The target is an EthD domain-containing protein from Bacillales.

Target sequence: MAKFIVLYEEPNDKDGFEKHYMDVHIPLVNELPDIKRTSLDRVVNADNAKSAFYLHVEIEYEDLATLNASLSSPAGQKVKEDAVNLAPFLQAPPQILITD

Starting nanobody (both chains are numbered sequentially): QVQLQESGGGLVQAGGSLRLSCVASGRTLRDAFTVWFRQAPGKERKFVAAILREKIIYAESVKGRFTISRDNAKNTVHLQMNSLKPEDTAVYYCHSQFGSDWLWYWGKGTQVTVSS

The predicted pose of the binder on its target:
């Protein structure tokens, strides 16, 4: 089982981020091939964190090869391109983890 | 080894201009999503400008004064900063996400100081 994990710090413009993320970005993410599960969890509390984390997103795949193929697909390119539209709302690029 | 290095920061009087450069090694910036953020002492980091191929976005506070561009031959993204104001004083960071690699790469930052 492999996971693509994205952590966003608190946006400068939370309402703008939420609207674009839910209305546009998530539908593009859902077009990624071979997803097993997707979860979005808003951070309520963080102990000893060096960043003010806001949103945890997890995309689960069967294995690392499937994950890499999905993210390299044309759908993956559309997700990456839409990140340009999220940048104005953010304080920093998201932090990304890939686990296996 | 993938590296990003910013340069072109310095001290300038209000109304002046500076040109920041972000040079990549190990990967091409041609199709990279490259973003400038800035952080003043004790403040939140703020978005400045971004470029992905032909798409360019500016923060409202810098529109008309700053121009982002990419020189593919030199594998460099530039931020031309005109009509500088004291509130533009900050460390400027270049961050890029390359090709099929979904990881973000971070520059070390370059200091811009605008004196009144």
């Amino acid at each position: 089982m492999a996971k693509f994990i994205v952590l966003y710090e608190e946006p400068n413009d939370k309402d703008g981020f939420e609207k674009h993320y839910m209305d546009v970005h998530i539908p593009l993410v859902n077009e990624l091939p071979d997803i097993k599960r997707t979860s979005l969890d808003r951070v309520v509390n963080a102990d000893n964190a060096k960043s003010a984390f806001y949103l945890h997103v997890e995309i689960e795949y069967e294995d690392l090869a499937t994950l890499n193929a999905s993210l390299s697909s044309p759908a993956g390119q559309k997700v990456k391109e839409d990140a340009v539209n999220l940048a104005p709302f953010l304080q920093a690029p998201p932090q990304i983890l890939i686990t296996d | 080894q993938v590296q990003l290095q910013e340069s072109g920061g310095g001290l300038v009087q209000a109304g002046g201009s500076l040109r920041l450069s972000c040079v990549a090694s190990g990967r091409t910036l041609r199709d990279a999503f490259t973003v400038w953020f800035r952080q003043a002492p004790g403040k939140e980091r703020k978005f400045v400008a971004a470029i992905l191929r032909e798409k360019i976005i500016y923060a409202e506070s810098v529109k008309g004064r700053f121009t982002i561009s990419r020189d593919n031959a030199k594998n460099t993204v530039h931020l031309q900063m005109n009509s500088l104001k004291p509130e533009d004083t900050a460390v400027y960071y270049c961050h890029s996400q390359f090709g099929s690699d979904w990881l973000w790469y971070w520059g070390k930052g370059t200091q811009v100081t605008v004196s009144s």

Nothing here was measured: all structures and effects on binding are a model's predictions.

## Candidate 1: F98Q and S100F

Together, the CDR3 mutations F98Q and S100F are predicted to weaken binding. The binder's F98 makes a backbone hydrogen bond to target K80, whereas Q98 holds no lasting contact. F100 only grazes that lysine, a poor return for a large ring. In the framework, E44 loses its hydrogen bond to target N12 while R45 gains one. The two mutations' effects cannot be separated, and neither is kept.

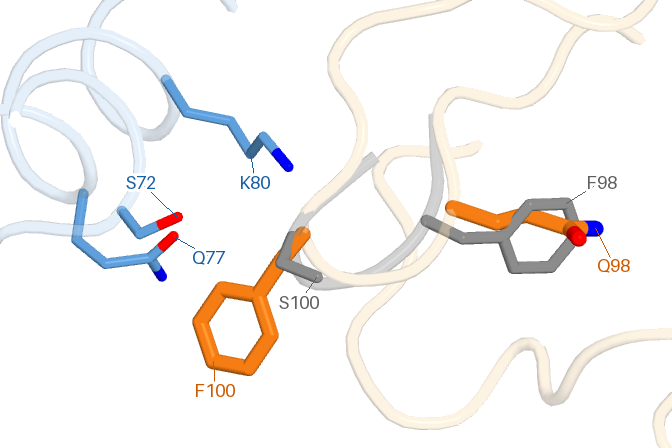
F98Q and S100F near target S72, Q77 and K80, with old side chains gray, new ones orange and target residues blue. The close-ups each come from a single predicted structure, whose polar contacts are dashed; some don't hold up in repeat predictions, and the text doesn't count them.

## Candidate 2: F33Y

With F33Y in CDR1, the nanobody is predicted to bind worse than the starting design. Both rings rest against A83 and V84 on a target helix, and tyrosine adds a hydrogen bond to the A83 backbone. Binder I57 also reaches target P88, but binder W102 loses target V79. The new bond may not repay the cost of placing a hydroxyl on this nonpolar patch, and F33 stays.

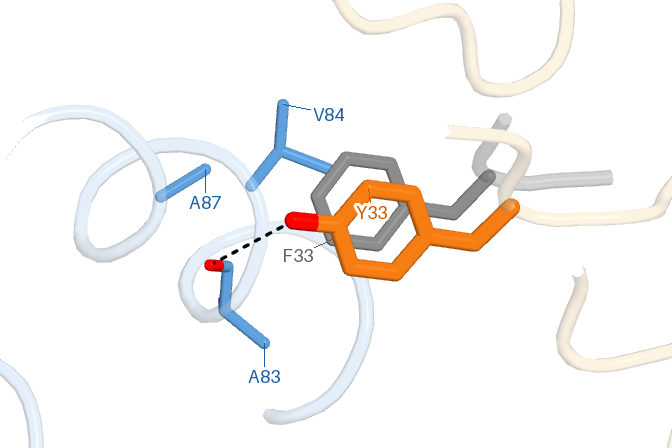
F33Y beside target A83, V84 and A87.

## Candidate 3: L103F

L103F, in CDR3, is predicted to be beneficial. Leucine touches only I96 on a target strand, while phenylalanine spans both I96 and I98. The broader ring probably covers more of this hydrophobic surface. This candidate becomes the best design so far.

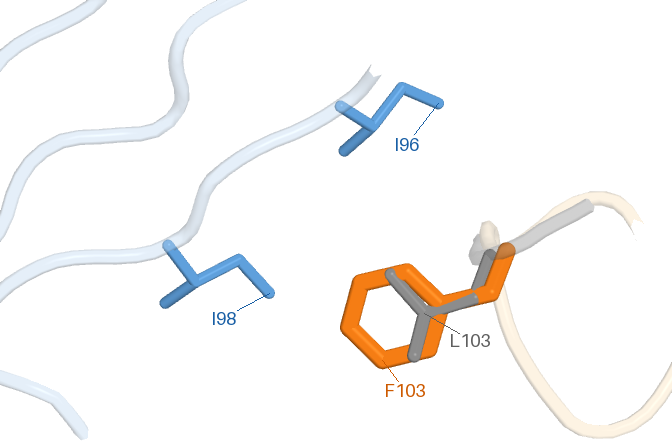
L103F with target I96 and I98.

## Candidate 4: W104F

The modelled interaction gets much weaker when W104F is added next door. Tryptophan lies against the target's loop prolines P93 and P94, whose rings make good partners for an aromatic face. Phenylalanine keeps only P93, and binder W102 loses its hydrogen bond to the backbone of target L71. A single ring may be too small here, and the mutation is dropped.

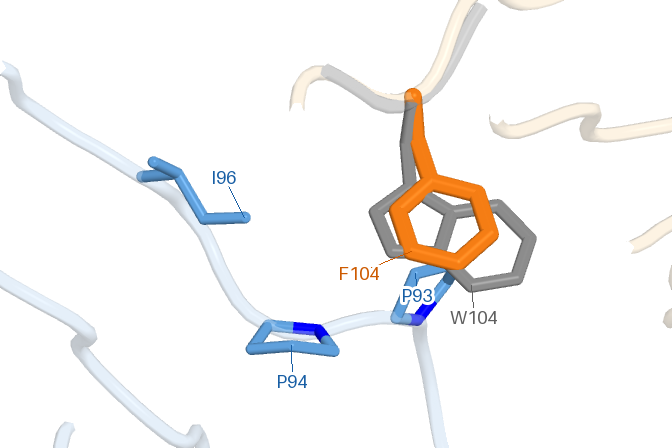
W104F near target P93, P94 and I96.

## Candidate 5: W104Y

W104Y is also predicted to be strongly deleterious. Tyrosine retains both target prolines and even reaches target I96, so the contacts alone do not explain the result. Taken with the phenylalanine variant, it suggests that the size and shape of tryptophan's double ring matter. W104 remains.

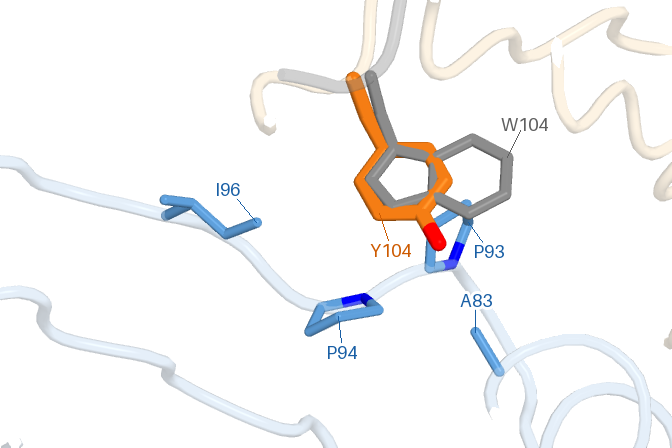
W104Y among target A83, P93, P94 and I96.

## Candidate 6: G99I and F103E

Combining G99I and F103E in CDR3 makes the nanobody far less likely to bind, by the model. I99 preserves glycine's backbone hydrogen bond to target K80, but E103 gives up the packing on target I96 and I98. Binder W102 picks up I96 while losing its bond to target L71, and binder W104 slips off target P94. A charge facing hydrophobic residues is a plausible cause, though the bulk of I99 could contribute. Both mutations are discarded.

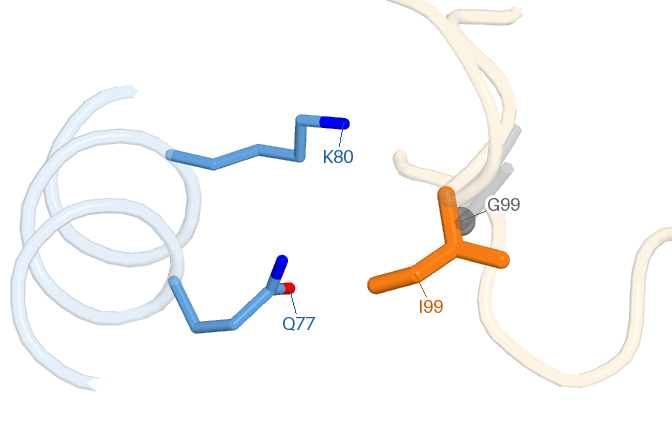
G99I near target Q77 and K80.

## Candidate 7: H95E

H95E, at the base of CDR3, is predicted to weaken binding sharply. Glutamate touches target P93 just as histidine does, but replaces a ring with a negative charge that proline cannot complement. Two hydrogen bonds disappear elsewhere, from binder E44 to target N12 and from binder W102 to target L71. The disturbance seems to spread across the interface, and H95 is retained.

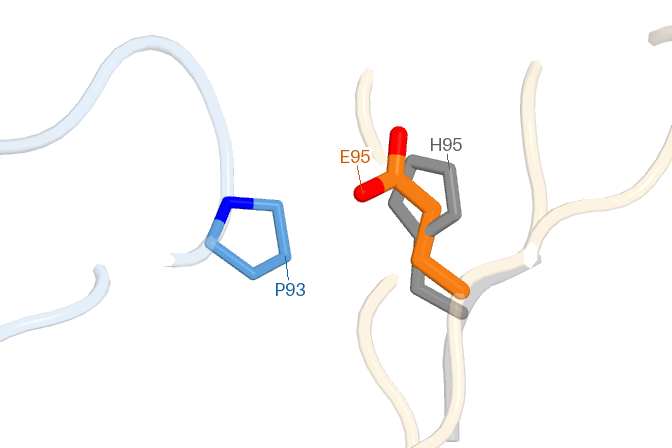
H95E beside target P93.

## Candidate 8: D101N

The CDR3 mutation D101N is predicted to be neutral. In the best design so far, D101 hydrogen-bonds to target K80 through its backbone, and asparagine does the same. The negative charge therefore appears dispensable despite the nearby lysine. With nothing gained, the mutation is not adopted.

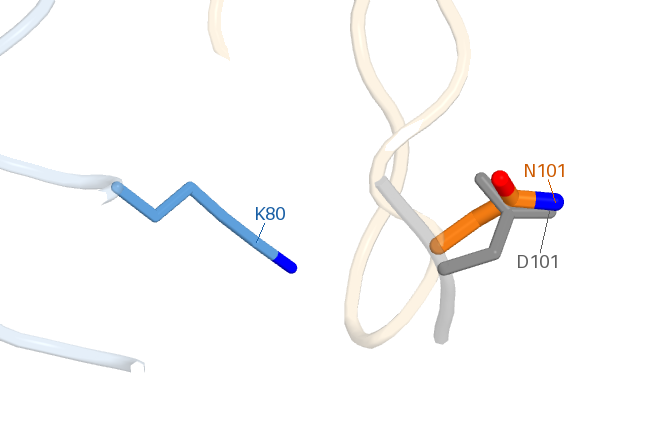
D101N with target K80.

## Candidate 9: W102I

With W102I, the design is predicted to bind much worse. This CDR3 tryptophan nestles among target F4, L71, G76, V79 and K80 and hydrogen-bonds to the L71 backbone. Isoleucine keeps F4 and L71 and adds target I98, but loses the rest, including the hydrogen bond. Binder E44 also lets go of target N12. Being hydrophobic is apparently not enough to fill this site, so W102 stays.

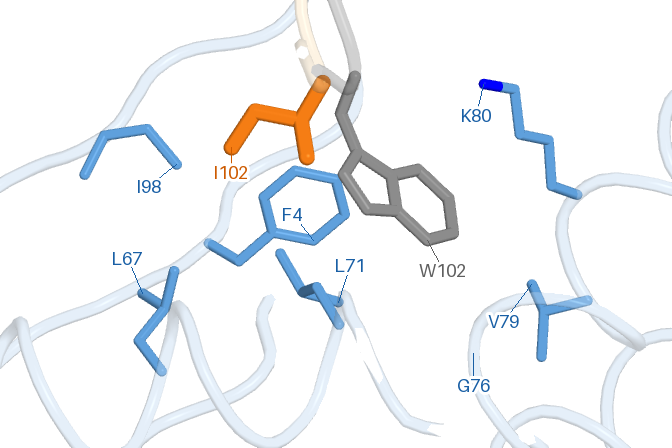
W102I among target F4, L67, L71, G76, V79, K80 and I98.

## Candidate 10: W102Q

W102Q is predicted to be deleterious too, though less severely. Glutamine touches the same target residues as isoleucine and, although polar, does not recreate the bond to L71. Binder Q97 and D101 also lose their contacts with target K80. Both replacements probably lack tryptophan's reach, but the contacts leave it unclear why glutamine fares better. It is not kept.

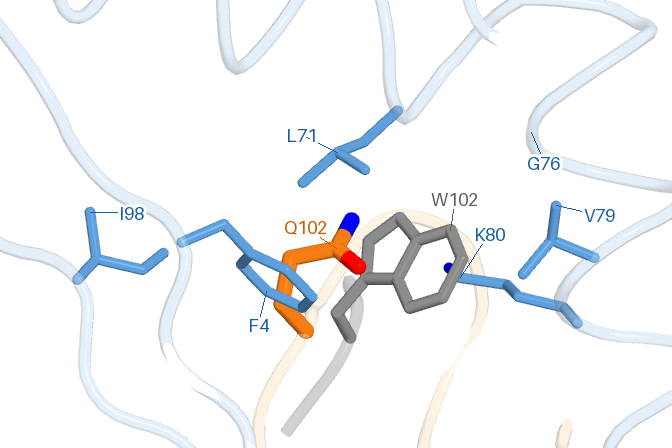
W102Q among target F4, L71, G76, V79, K80 and I98.

## Candidate 11: K55W

In CDR2, K55W weakens the modelled interaction. Lysine does two jobs, laying its hydrocarbon stem on target V84 and hydrogen-bonding to target N85. Tryptophan settles into no stable contact at all. This spot seems to suit a flexible chain with a polar tip, and K55 remains.

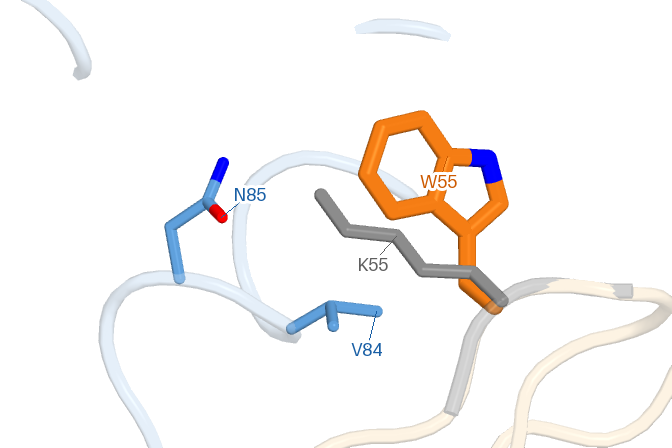
K55W near target V84 and N85.

## Candidate 12: G99A and D101S

The CDR3 pair G99A and D101S is predicted to strengthen binding. Both positions keep their backbone hydrogen bonds to target K80, so the contacts offer no explanation. Alanine may stiffen the loop, or serine may fit more comfortably than aspartate, but neither can be credited alone. Both join L103F in the best design so far.

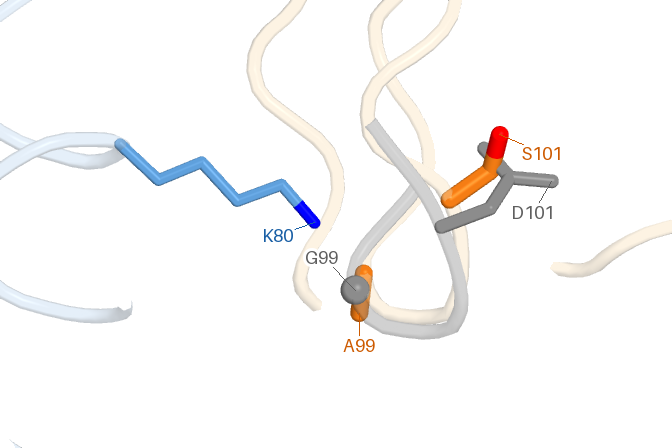
G99A and D101S around target K80.

## Candidate 13: W102G

By the model, W102G leaves the nanobody far less likely to bind. Glycine has no side chain to replace tryptophan's packing around target F4, L71 and V79, or its hydrogen bond, and the binder can no longer be placed reliably on the target. This supports reading W102 as an anchor, and it is retained.

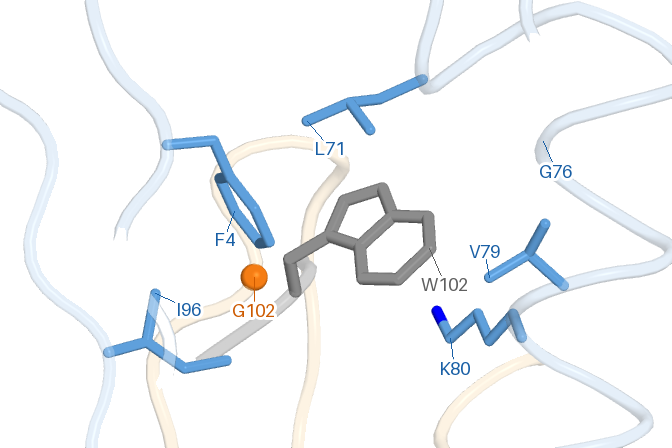
W102G with target F4, L71, G76, V79, K80 and I96.

## Candidate 14: S101G

Predicted binding is essentially unchanged by S101G. Glycine makes the same backbone hydrogen bond to target K80 as serine, aspartate and asparagine. The binder's main chain seems to do the work here, leaving some freedom among small side chains. S101 carries forward.

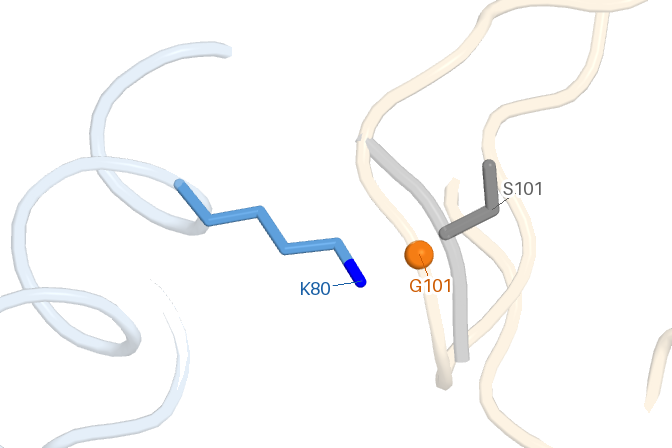
S101G beside target K80.

## Candidate 15: Q97Y

Q97Y, in CDR3, is predicted to be highly deleterious. Glutamine lies against target K80, but with tyrosine the model finds no dependable arrangement of the complex. There are thus no new contacts to interpret, although a rigid ring might crowd the loop where it meets the lysine. Q97 stays.

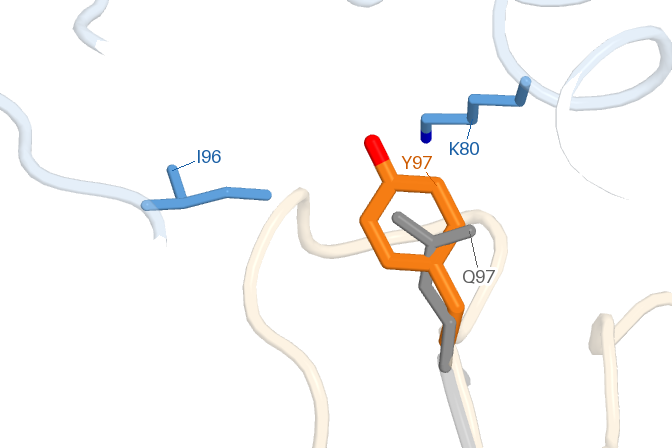
Q97Y near target K80 and I96.

## Candidate 16: F33I

With F33I in CDR1, the nanobody is predicted to bind better. Isoleucine keeps phenylalanine's contacts with target A83 and V84 and adds target E81. Nearby, binder V35 now meets target A87, and binder F37 meets target L90. Given the tyrosine result, a smaller nonpolar side chain may let this face of the nanobody sit closer to the helix. The mutation is kept.

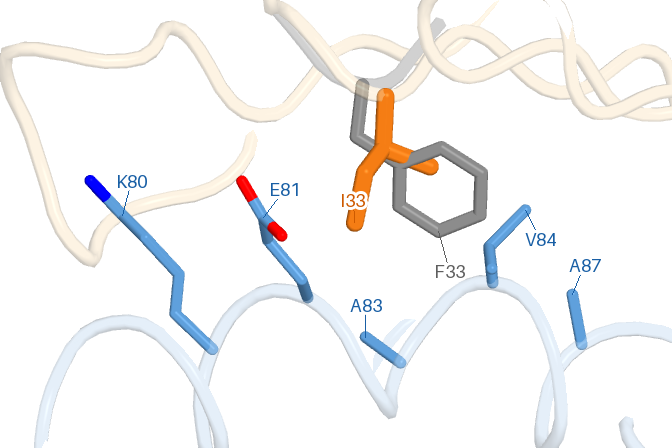
F33I with target K80, E81, A83, V84 and A87.

## The final design

The best design overall carries F33I, G99A, D101S and L103F. It is predicted to bind far better than the starting nanobody, and its interface is modelled with confidence.

Final sequence: QVQLQESGGGLVQAGGSLRLSCVASGRTLRDAITVWFRQAPGKERKFVAAILREKIIYAESVKGRFTISRDNAKNTVHLQMNSLKPEDTAVYYCHSQFASSWFWYWGKGTQVTVSS

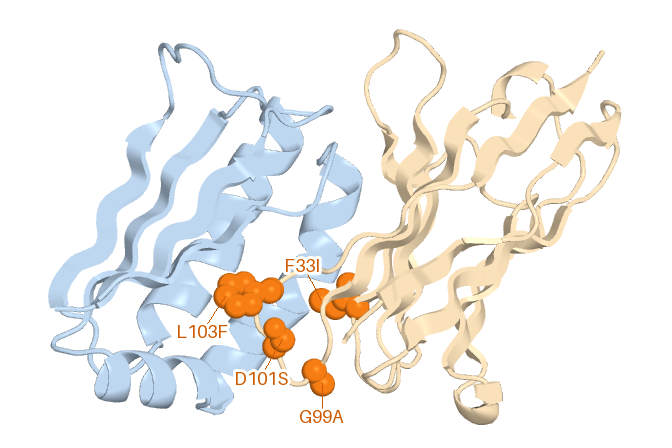
The final complex, with the target pale blue, the binder pale orange and the side chains that differ from the start as orange spheres.

## What this target wants

The predictions favor two tryptophans in the binder's CDR3: W102 in the site formed by target F4, L71, G76, V79 and K80, and W104 against target P93 and P94. Between them, phenylalanine at 103 suits the hydrophobic strand, although in the final complex it touches only target I96.

Around target K80, the model favors Q97 and a loop that offers backbone hydrogen bonds from binder positions 98, 99 and 101, with small side chains at the last two. Along the target helix, it prefers isoleucine to an aromatic at binder position 33, and the flexible K55 for target V84 and N85. Binder R53 forms a salt bridge with target E81, and framework residues F37, E44, R45 and F47 extend the interface, but none of these was varied.

The predictions argue against shrinking either tryptophan, placing large rings at binder positions 55 or 97, and putting glutamate at 95 or, less certainly, 103. An extra contact or hydrogen bond does not by itself ensure better predicted binding.